Antibody variants against a thioesterase-like protein

The target was a thioesterase-like protein with this sequence: MSSAPAFTLAFTARPEDIDELGHVNNAVWVRWIQDVATAHWQAVADPAHVAAYIWVVTRHEIDYLRALGPGGTVTARTWIPDGPKGARFDRMVEFVDADGKPHVRARTTWAIIDKASGRPIRVPAEVAAPFIG

The starting antibody Fv, numbered sequentially along each chain, was: VH: EVQLVQSGAEVKKPGESLKISCKGSGYTSRAYSIGWVRQMPGKGLEWMGDIHLTVSTITYSEKFKVQVTISADKSISTAYLQWSSLKASDTAMYYCARVGQGPGKSFVTYFDYWGQGTLVTVSS VL: DIVMTQTPLSLSVTPGQPASISCRSSQSLVDSDGNSRLHWYLQKPGQSPQLLIYKASDRASGVPDRFSGSGSGTDFTLKISRVEAEDVGVYYCSQKNPITATFGQGTKVEIK

Predicted starting complex, target first:
Amino acid sequence: MSSAPAFTLAFTARPEDIDELGHVNNAVWVRWIQDVATAHWQAVADPAHVAAYIWVVTRHEIDYLRALGPGGTVTARTWIPDGPKGARFDRMVEFVDADGKPHVRARTTWAIIDKASGRPIRVPAEVAAPFIG
Amino acid sequence: EVQLVQSGAEVKKPGESLKISCKGSGYTSRAYSIGWVRQMPGKGLEWMGDIHLTVSTITYSEKFKVQVTISADKSISTAYLQWSSLKASDTAMYYCARVGQGPGKSFVTYFDYWGQGTLVTVSS
Amino acid sequence: DIVMTQTPLSLSVTPGQPASISCRSSQSLVDSDGNSRLHWYLQKPGQSPQLLIYKASDRASGVPDRFSGSGSGTDFTLKISRVEAEDVGVYYCSQKNPITATFGQGTKVEIK
């Protein structure tokens, strides 16, 4: 249960996203997880923070609940459930169809890298603030 | 100030191709989407589709999905609407609009800024 | 598809008098954060549409306070407390979610 605001973005399966089983390849879902996180970061972060920092994934935990066929559309919802823990920032992503049925759920652990030093740092409070609360 | 500047009016014949543009300026991020909206002469507004400028995902209205192609060039903050073969029924005003969100933490979106429109006339 | 229905489709108003436009959606427009995905646009004669009200009741920047929006769920209202000559045009309600956007048919407001 999220107590923080959720960001949303729709995704539509293209022919190249479809595997030999006739549904969206599991690796494509990983790409969409990262895309919605990127879109969220770009949408709400201070431009100075976007310039100064990059995020890298250290872990994905993904449940594949329902297949999506060619031309299918889902809405991704993403939020930060707990706020930062040192250098780590856990993000939730859930993809639902127009009927509200979940297709994929994920928890992704991100680490923040200071571009100038190239090193992981603790997540600064001002960087996290637009995403928690 | 946010501005959306569209390419000029077009007069075309049926069967010709066309690509019209919408260039955005006055904001520091390319994280927003651009939507295309059709208005046929004397008629109301019809949403055609959106393109997200950062991650390039595209969402089409089912009505327009096979009729037009939406694309973008992120490096110049420009979205495009394209027909491979125009029909007389494509005669309309075409608006682009920025998909924005208001202050605060809400992710509800709406068309906050609109281009001046591009009139497309297709006649035999 | 979410259908947006406006009433009336045309409205003639004496200057200085109030006006009210109704909008009904075929589905609830409440988003996960409790806000309504319902917006109002005004298209003045010869102009592009402009945002008037977003999230059912929030006025866009520069919109006079004689414009107000209300409602939730499926039933929404736009009110103009005192109609002025500059308010003539076509008013559209609209829903928007990440997958689709839909406009009402429009309500033409004229001065008597």

All structures and effects on binding described here were computed rather than measured, and may be mistaken.

The first variant carried VH H52I in CDR-H2, where the histidine lay against target L9 on a strand and A39 on a helix. The modelled interface deteriorated sharply, and the starting design remained the current lead. The antibody could no longer be placed reliably. A flat, polar ring may fit between strand and helix in a way that a branched aliphatic side chain cannot.

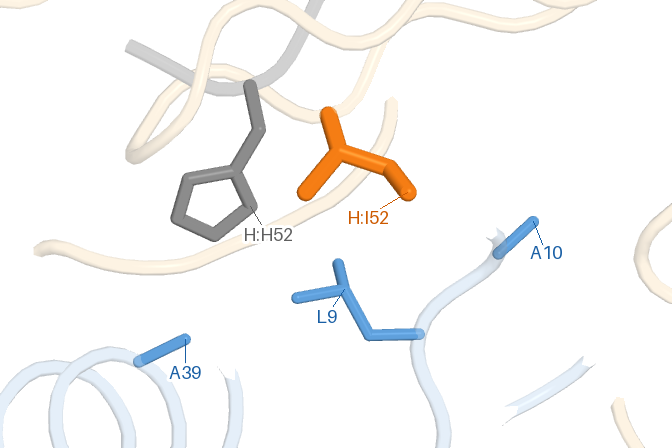
VH H52I near target L9, A10 and A39, with the old side chain in gray, the new one in orange and target residues in blue. These views use one predicted model apiece and draw its polar contacts as dashes; a bond that most other predictions lack is treated as absent in the text.

Next came VH K105S with VH F107Y, both in CDR-H3. The lysine had no lasting contact, while the phenylalanine touched target A6 and F7. Together they made the modelled interface deteriorate, and neither was kept. No dependable pose emerged, so the loss of a charge could not be separated from the addition of a hydroxyl.

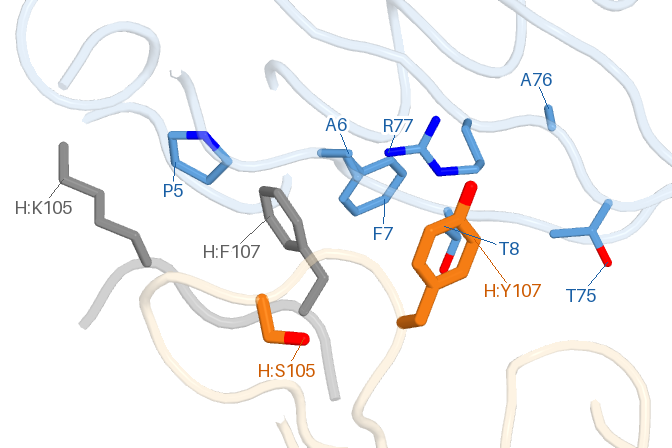
VH K105S and F107Y, overlaid on the lead's pose, near target A6, F7, T8 and R77.

Another variant paired VH T59L in CDR-H2 with VL S32R in CDR-L1. The old residues only grazed target A10 and R77, respectively. A large deterioration of the modelled interface followed, and the lead stood. The binding geometry was uncertain. The new arginine might have been repelled by target R77, or the leucine might have crowded the strand.

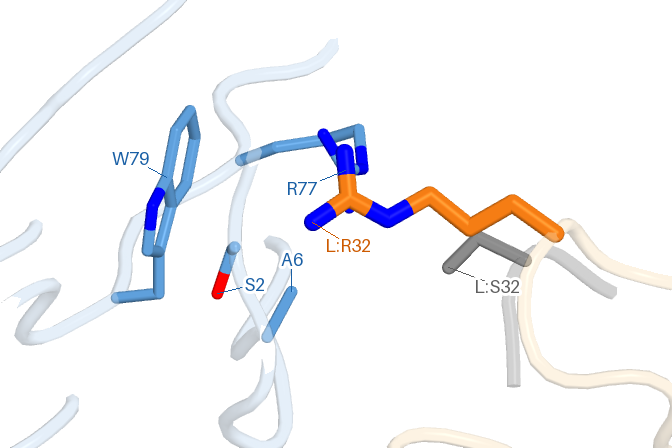
VL S32R, overlaid on the lead's pose, near target S2, A6, R77 and W79.

VH S29Q lengthened a CDR-H1 residue that had no regular contact with the target. The modelled interface deteriorated, and serine stayed. The variant had no well-defined placement, and the contacts did not explain the loss.

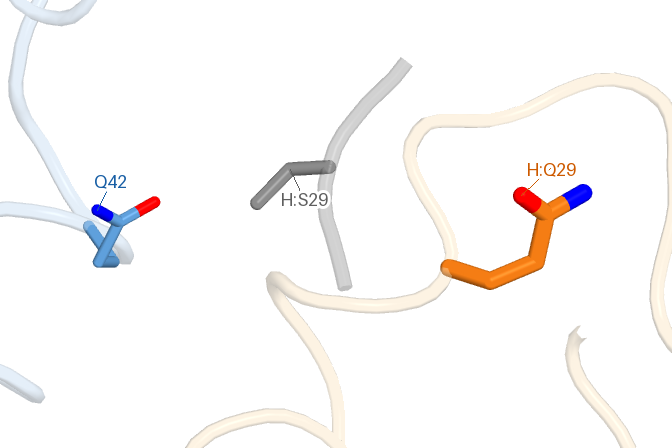
VH S29Q, overlaid on the lead's pose, near target Q42.

VH F107Y was then combined with VH T109L, also in CDR-H3. The phenylalanine rested on target A6 and F7, whereas the threonine had no steady partner. This pair was dropped because the modelled interface deteriorated. The tyrosine lay against target T8 and R77 instead, and the leucine stayed out of regular contact. The hydroxyl may have drawn the ring toward more polar neighbours, although tyrosine was never tested alone.

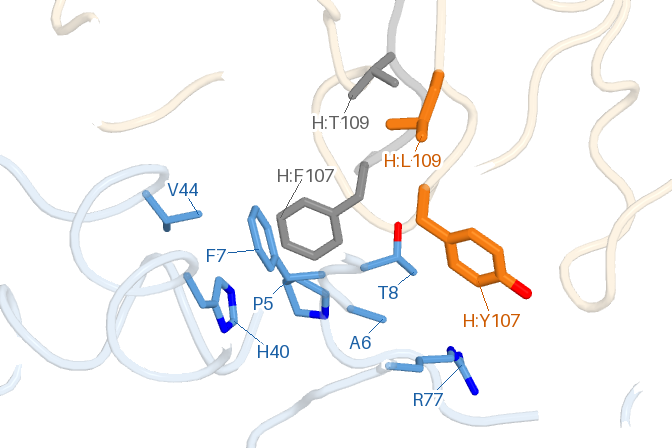
VH F107Y and T109L near target A6, F7, T8 and R77.

In CDR-H2, VH V55D replaced a valine that leaned on target D35 in the helix. The modelled interface deteriorated severely, so valine was retained. No trustworthy pose remained. The likely cause was repulsion between neighbouring carboxylates, together with the cost of stripping water from a new charge.

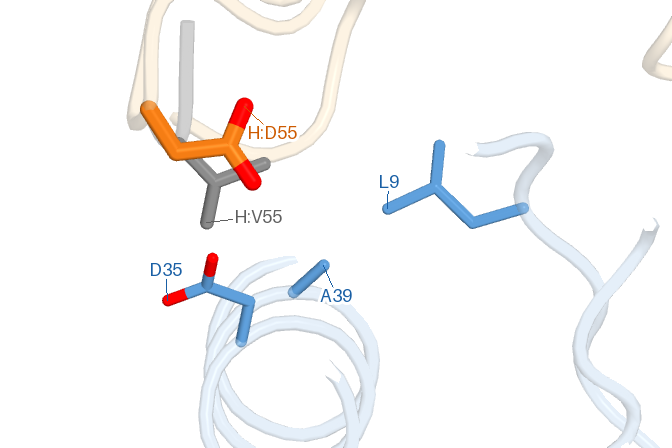
VH V55D, overlaid on the lead's pose, near target L9, D35 and A39.

VH F107N exchanged the ring beside target A6 and F7 for a small amide. The modelled interface was essentially unchanged, and the current lead was kept. The asparagine hydrogen-bonded to the backbone of target A6, while VH T59 took over from VL P98 in touching target A10. The polar bond may have offset the lost packing, suggesting that this site did not need an aromatic ring.

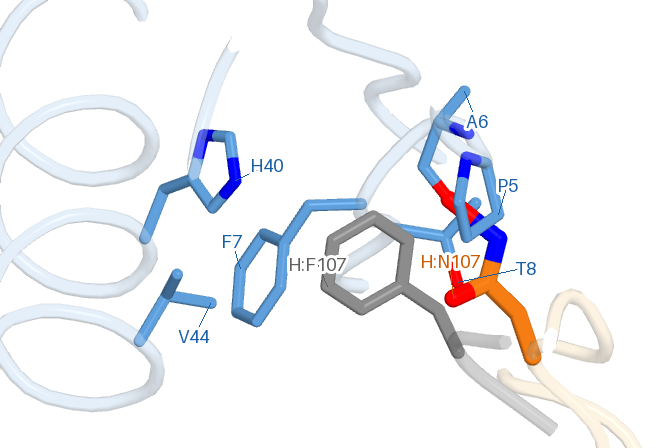
VH F107N near target P5, A6, F7 and T8.

The next variant joined VH T57V in CDR-H2 to VL P98S in CDR-L3. The threonine touched target L9 and hydrogen-bonded to the backbone of A10, and the proline lay across target T8, L9, A10 and T75. With both replaced, the modelled interface deteriorated, and the variant was set aside. Its position on the target was unclear. Serine lacks proline's rigid, nonpolar ring, and valine keeps threonine's bulk without its hydroxyl, so either could have been responsible.

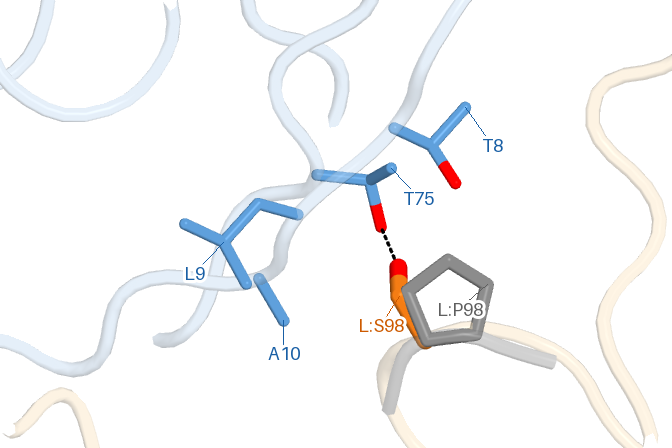
VL P98S near target T8, L9, A10 and T75.

VH T57A and VH I58T altered adjacent CDR-H2 residues: the threonine that engaged target L9 and A10, and an isoleucine that only brushed target T12. The modelled interface improved, and this variant became the current lead. The alanine gave up the hydrogen bond but nestled against target L9 and F11. The backbone of VH T58 bonded to both the backbone and the side chain of target T12. Elsewhere, VH T59 replaced VL P98 against target A10, and VH K65 bonded to the backbone of target G71. A smaller side chain may have let the two backbones come close enough to pair, though neither mutation could be credited alone.

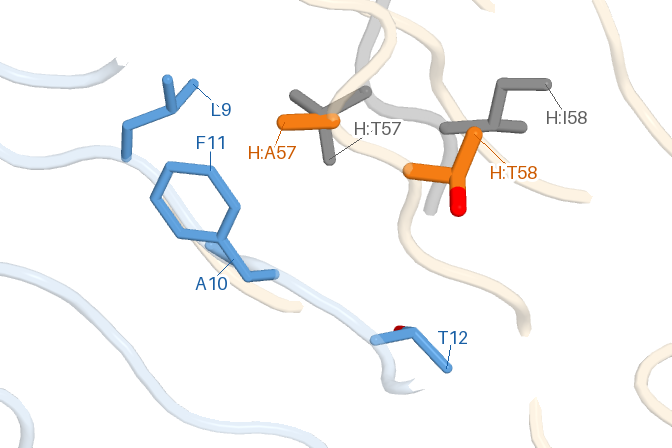
VH T57A and I58T near target L9, A10, F11 and T12.

On this background, VH V55R was tried with VH F107L. The valine touched target D35, and the phenylalanine target A6 and F7. The modelled interface deteriorated greatly, and both mutations were discarded. Although arginine could in principle form a salt bridge with target D35, no convincing pose was found. Taken with VH V55D, this suggested a preference for a compact, uncharged residue, but the leucine may have contributed.

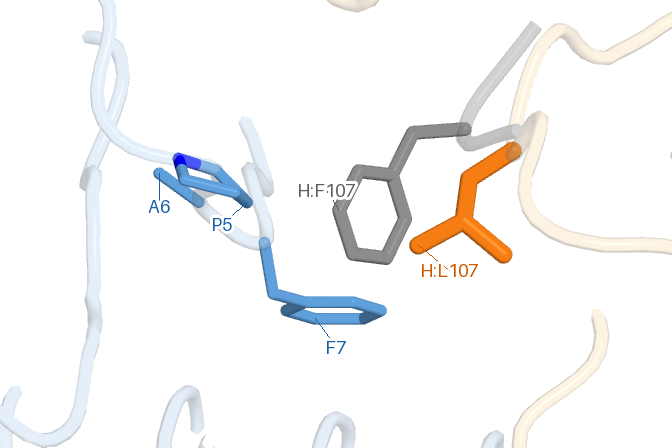
VH F107L, overlaid on the lead's pose, near target P5, A6 and F7.

VH T54H changed a CDR-H2 threonine that just reached target T38 and Q42 on the helix. An improvement in the modelled interface made this the current lead. The histidine settled against target Q42, as did VH R30. Further along, VH T59 hydrogen-bonded to the backbone of target A10, and the backbone of VH Y60 bonded to target T12. The larger ring probably spanned a gap that threonine had left, offering a flat, polar surface to the glutamine.

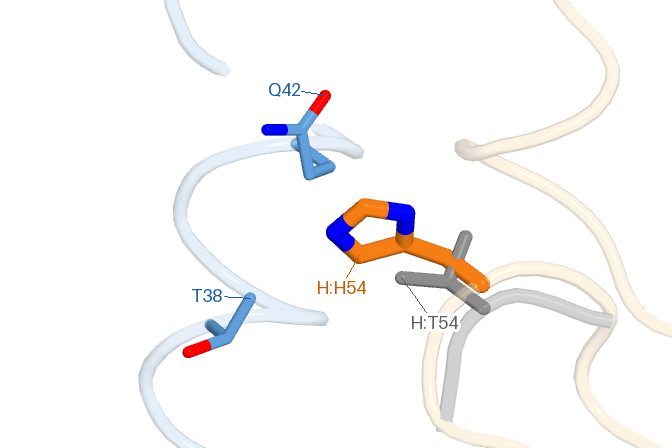
VH T54H near target T38 and Q42.

In CDR-L3, VL I99E put a charge in place of an isoleucine that touched target T73. The modelled interface held about level, and isoleucine was kept. The glutamate hydrogen-bonded to target T75, and VH A31 replaced VH R30 against target Q42. Threonines offer both methyl and hydroxyl groups, which may be why this patch accepted either kind of partner.

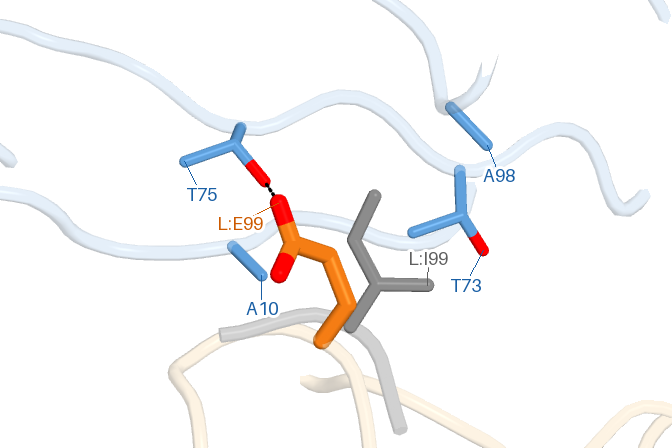
VL I99E near target A10, T73, T75 and A98.

VH H52V substituted a smaller residue for the histidine between target L9 and A39. Here the modelled interface deteriorated steeply, leaving the lead as it was. As with isoleucine, no reliable placement resulted. Both replacements branch close to the backbone and lack a polar ring, so hydrophobicity alone was apparently not enough.

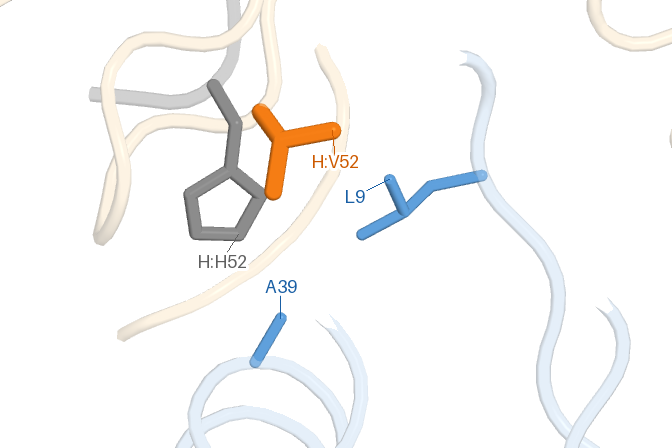
VH H52V near target L9 and A39.

VH F107P replaced the CDR-H3 phenylalanine, which in the current lead touched target P5 and A6. The modelled interface improved, and the mutation was carried forward. The proline sat against target A6 and T8. VH Q101 now met target F7 and hydrogen-bonded to the backbone and side chain of T8. In exchange, VH T59 lost its bond to target A10, and VH Y60 lost its contacts with target T12. Proline may have stiffened the loop while leaving room for VH Q101. Smaller size alone seemed insufficient, since asparagine had brought no gain in the starting design.

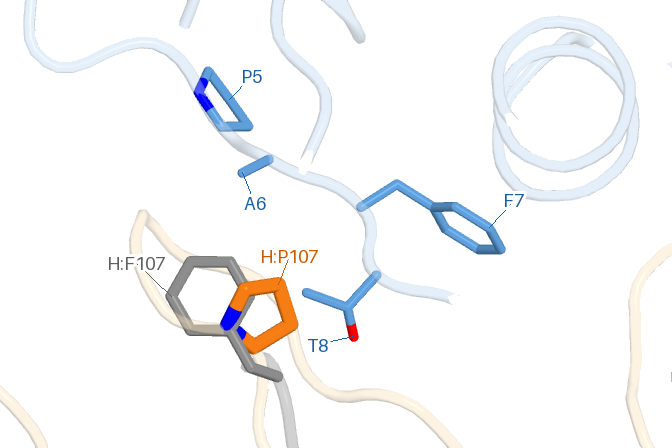
VH F107P near target P5, A6, F7 and T8.

This variant was the best overall, combining VH T54H, T57A, I58T and F107P, and its modelled interface was greatly improved over the start. Its sequence was: VH: EVQLVQSGAEVKKPGESLKISCKGSGYTSRAYSIGWVRQMPGKGLEWMGDIHLHVSATTYSEKFKVQVTISADKSISTAYLQWSSLKASDTAMYYCARVGQGPGKSPVTYFDYWGQGTLVTVSS VL: DIVMTQTPLSLSVTPGQPASISCRSSQSLVDSDGNSRLHWYLQKPGQSPQLLIYKASDRASGVPDRFSGSGSGTDFTLKISRVEAEDVGVYYCSQKNPITATFGQGTKVEIK

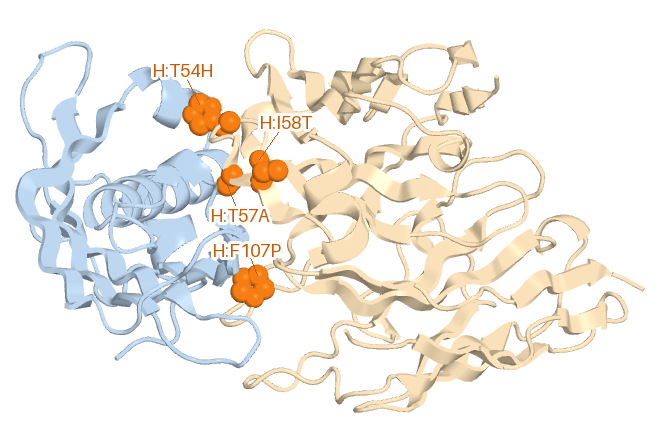
The whole final complex, with the target in pale blue, the antibody in pale orange and side chains that differ from the start as orange spheres.

In the confidently predicted final complex, CDR-H2 bridged a target strand and helix. On the helix side, the predictions favored histidine at VH 52 between target L9 and A39, a compact valine at VH 55 against target D35 and T38, and histidine at VH 54 joining VH R30 at target Q42. Along the strand, they favored the pairing of a small VH A57 against target L9 and F11 with VH T58, whose backbone bonded to target T12, while VH T59 covered target A10.

In CDR-H3, the predictions favored a compact, rigid proline at VH 107, with the amide of VH Q101 bonding to target T8 and the backbones of VH G104 and K105 bonding to target A6 and R77, respectively. VL P98 supplied a nonpolar ring against target A10 and T75. VL I99 touched target T73, V74 and A98, although glutamate had served about as well there.

The predictions most clearly disfavored branched aliphatic residues at VH 52 and an acid at VH 55, and also went against glutamine at VH 29. Evidence from paired mutations only argued for caution with arginine at VH 55 or VL 32, valine at VH 57, leucine at VH 59, tyrosine or leucine at VH 107, and serine at VL 98.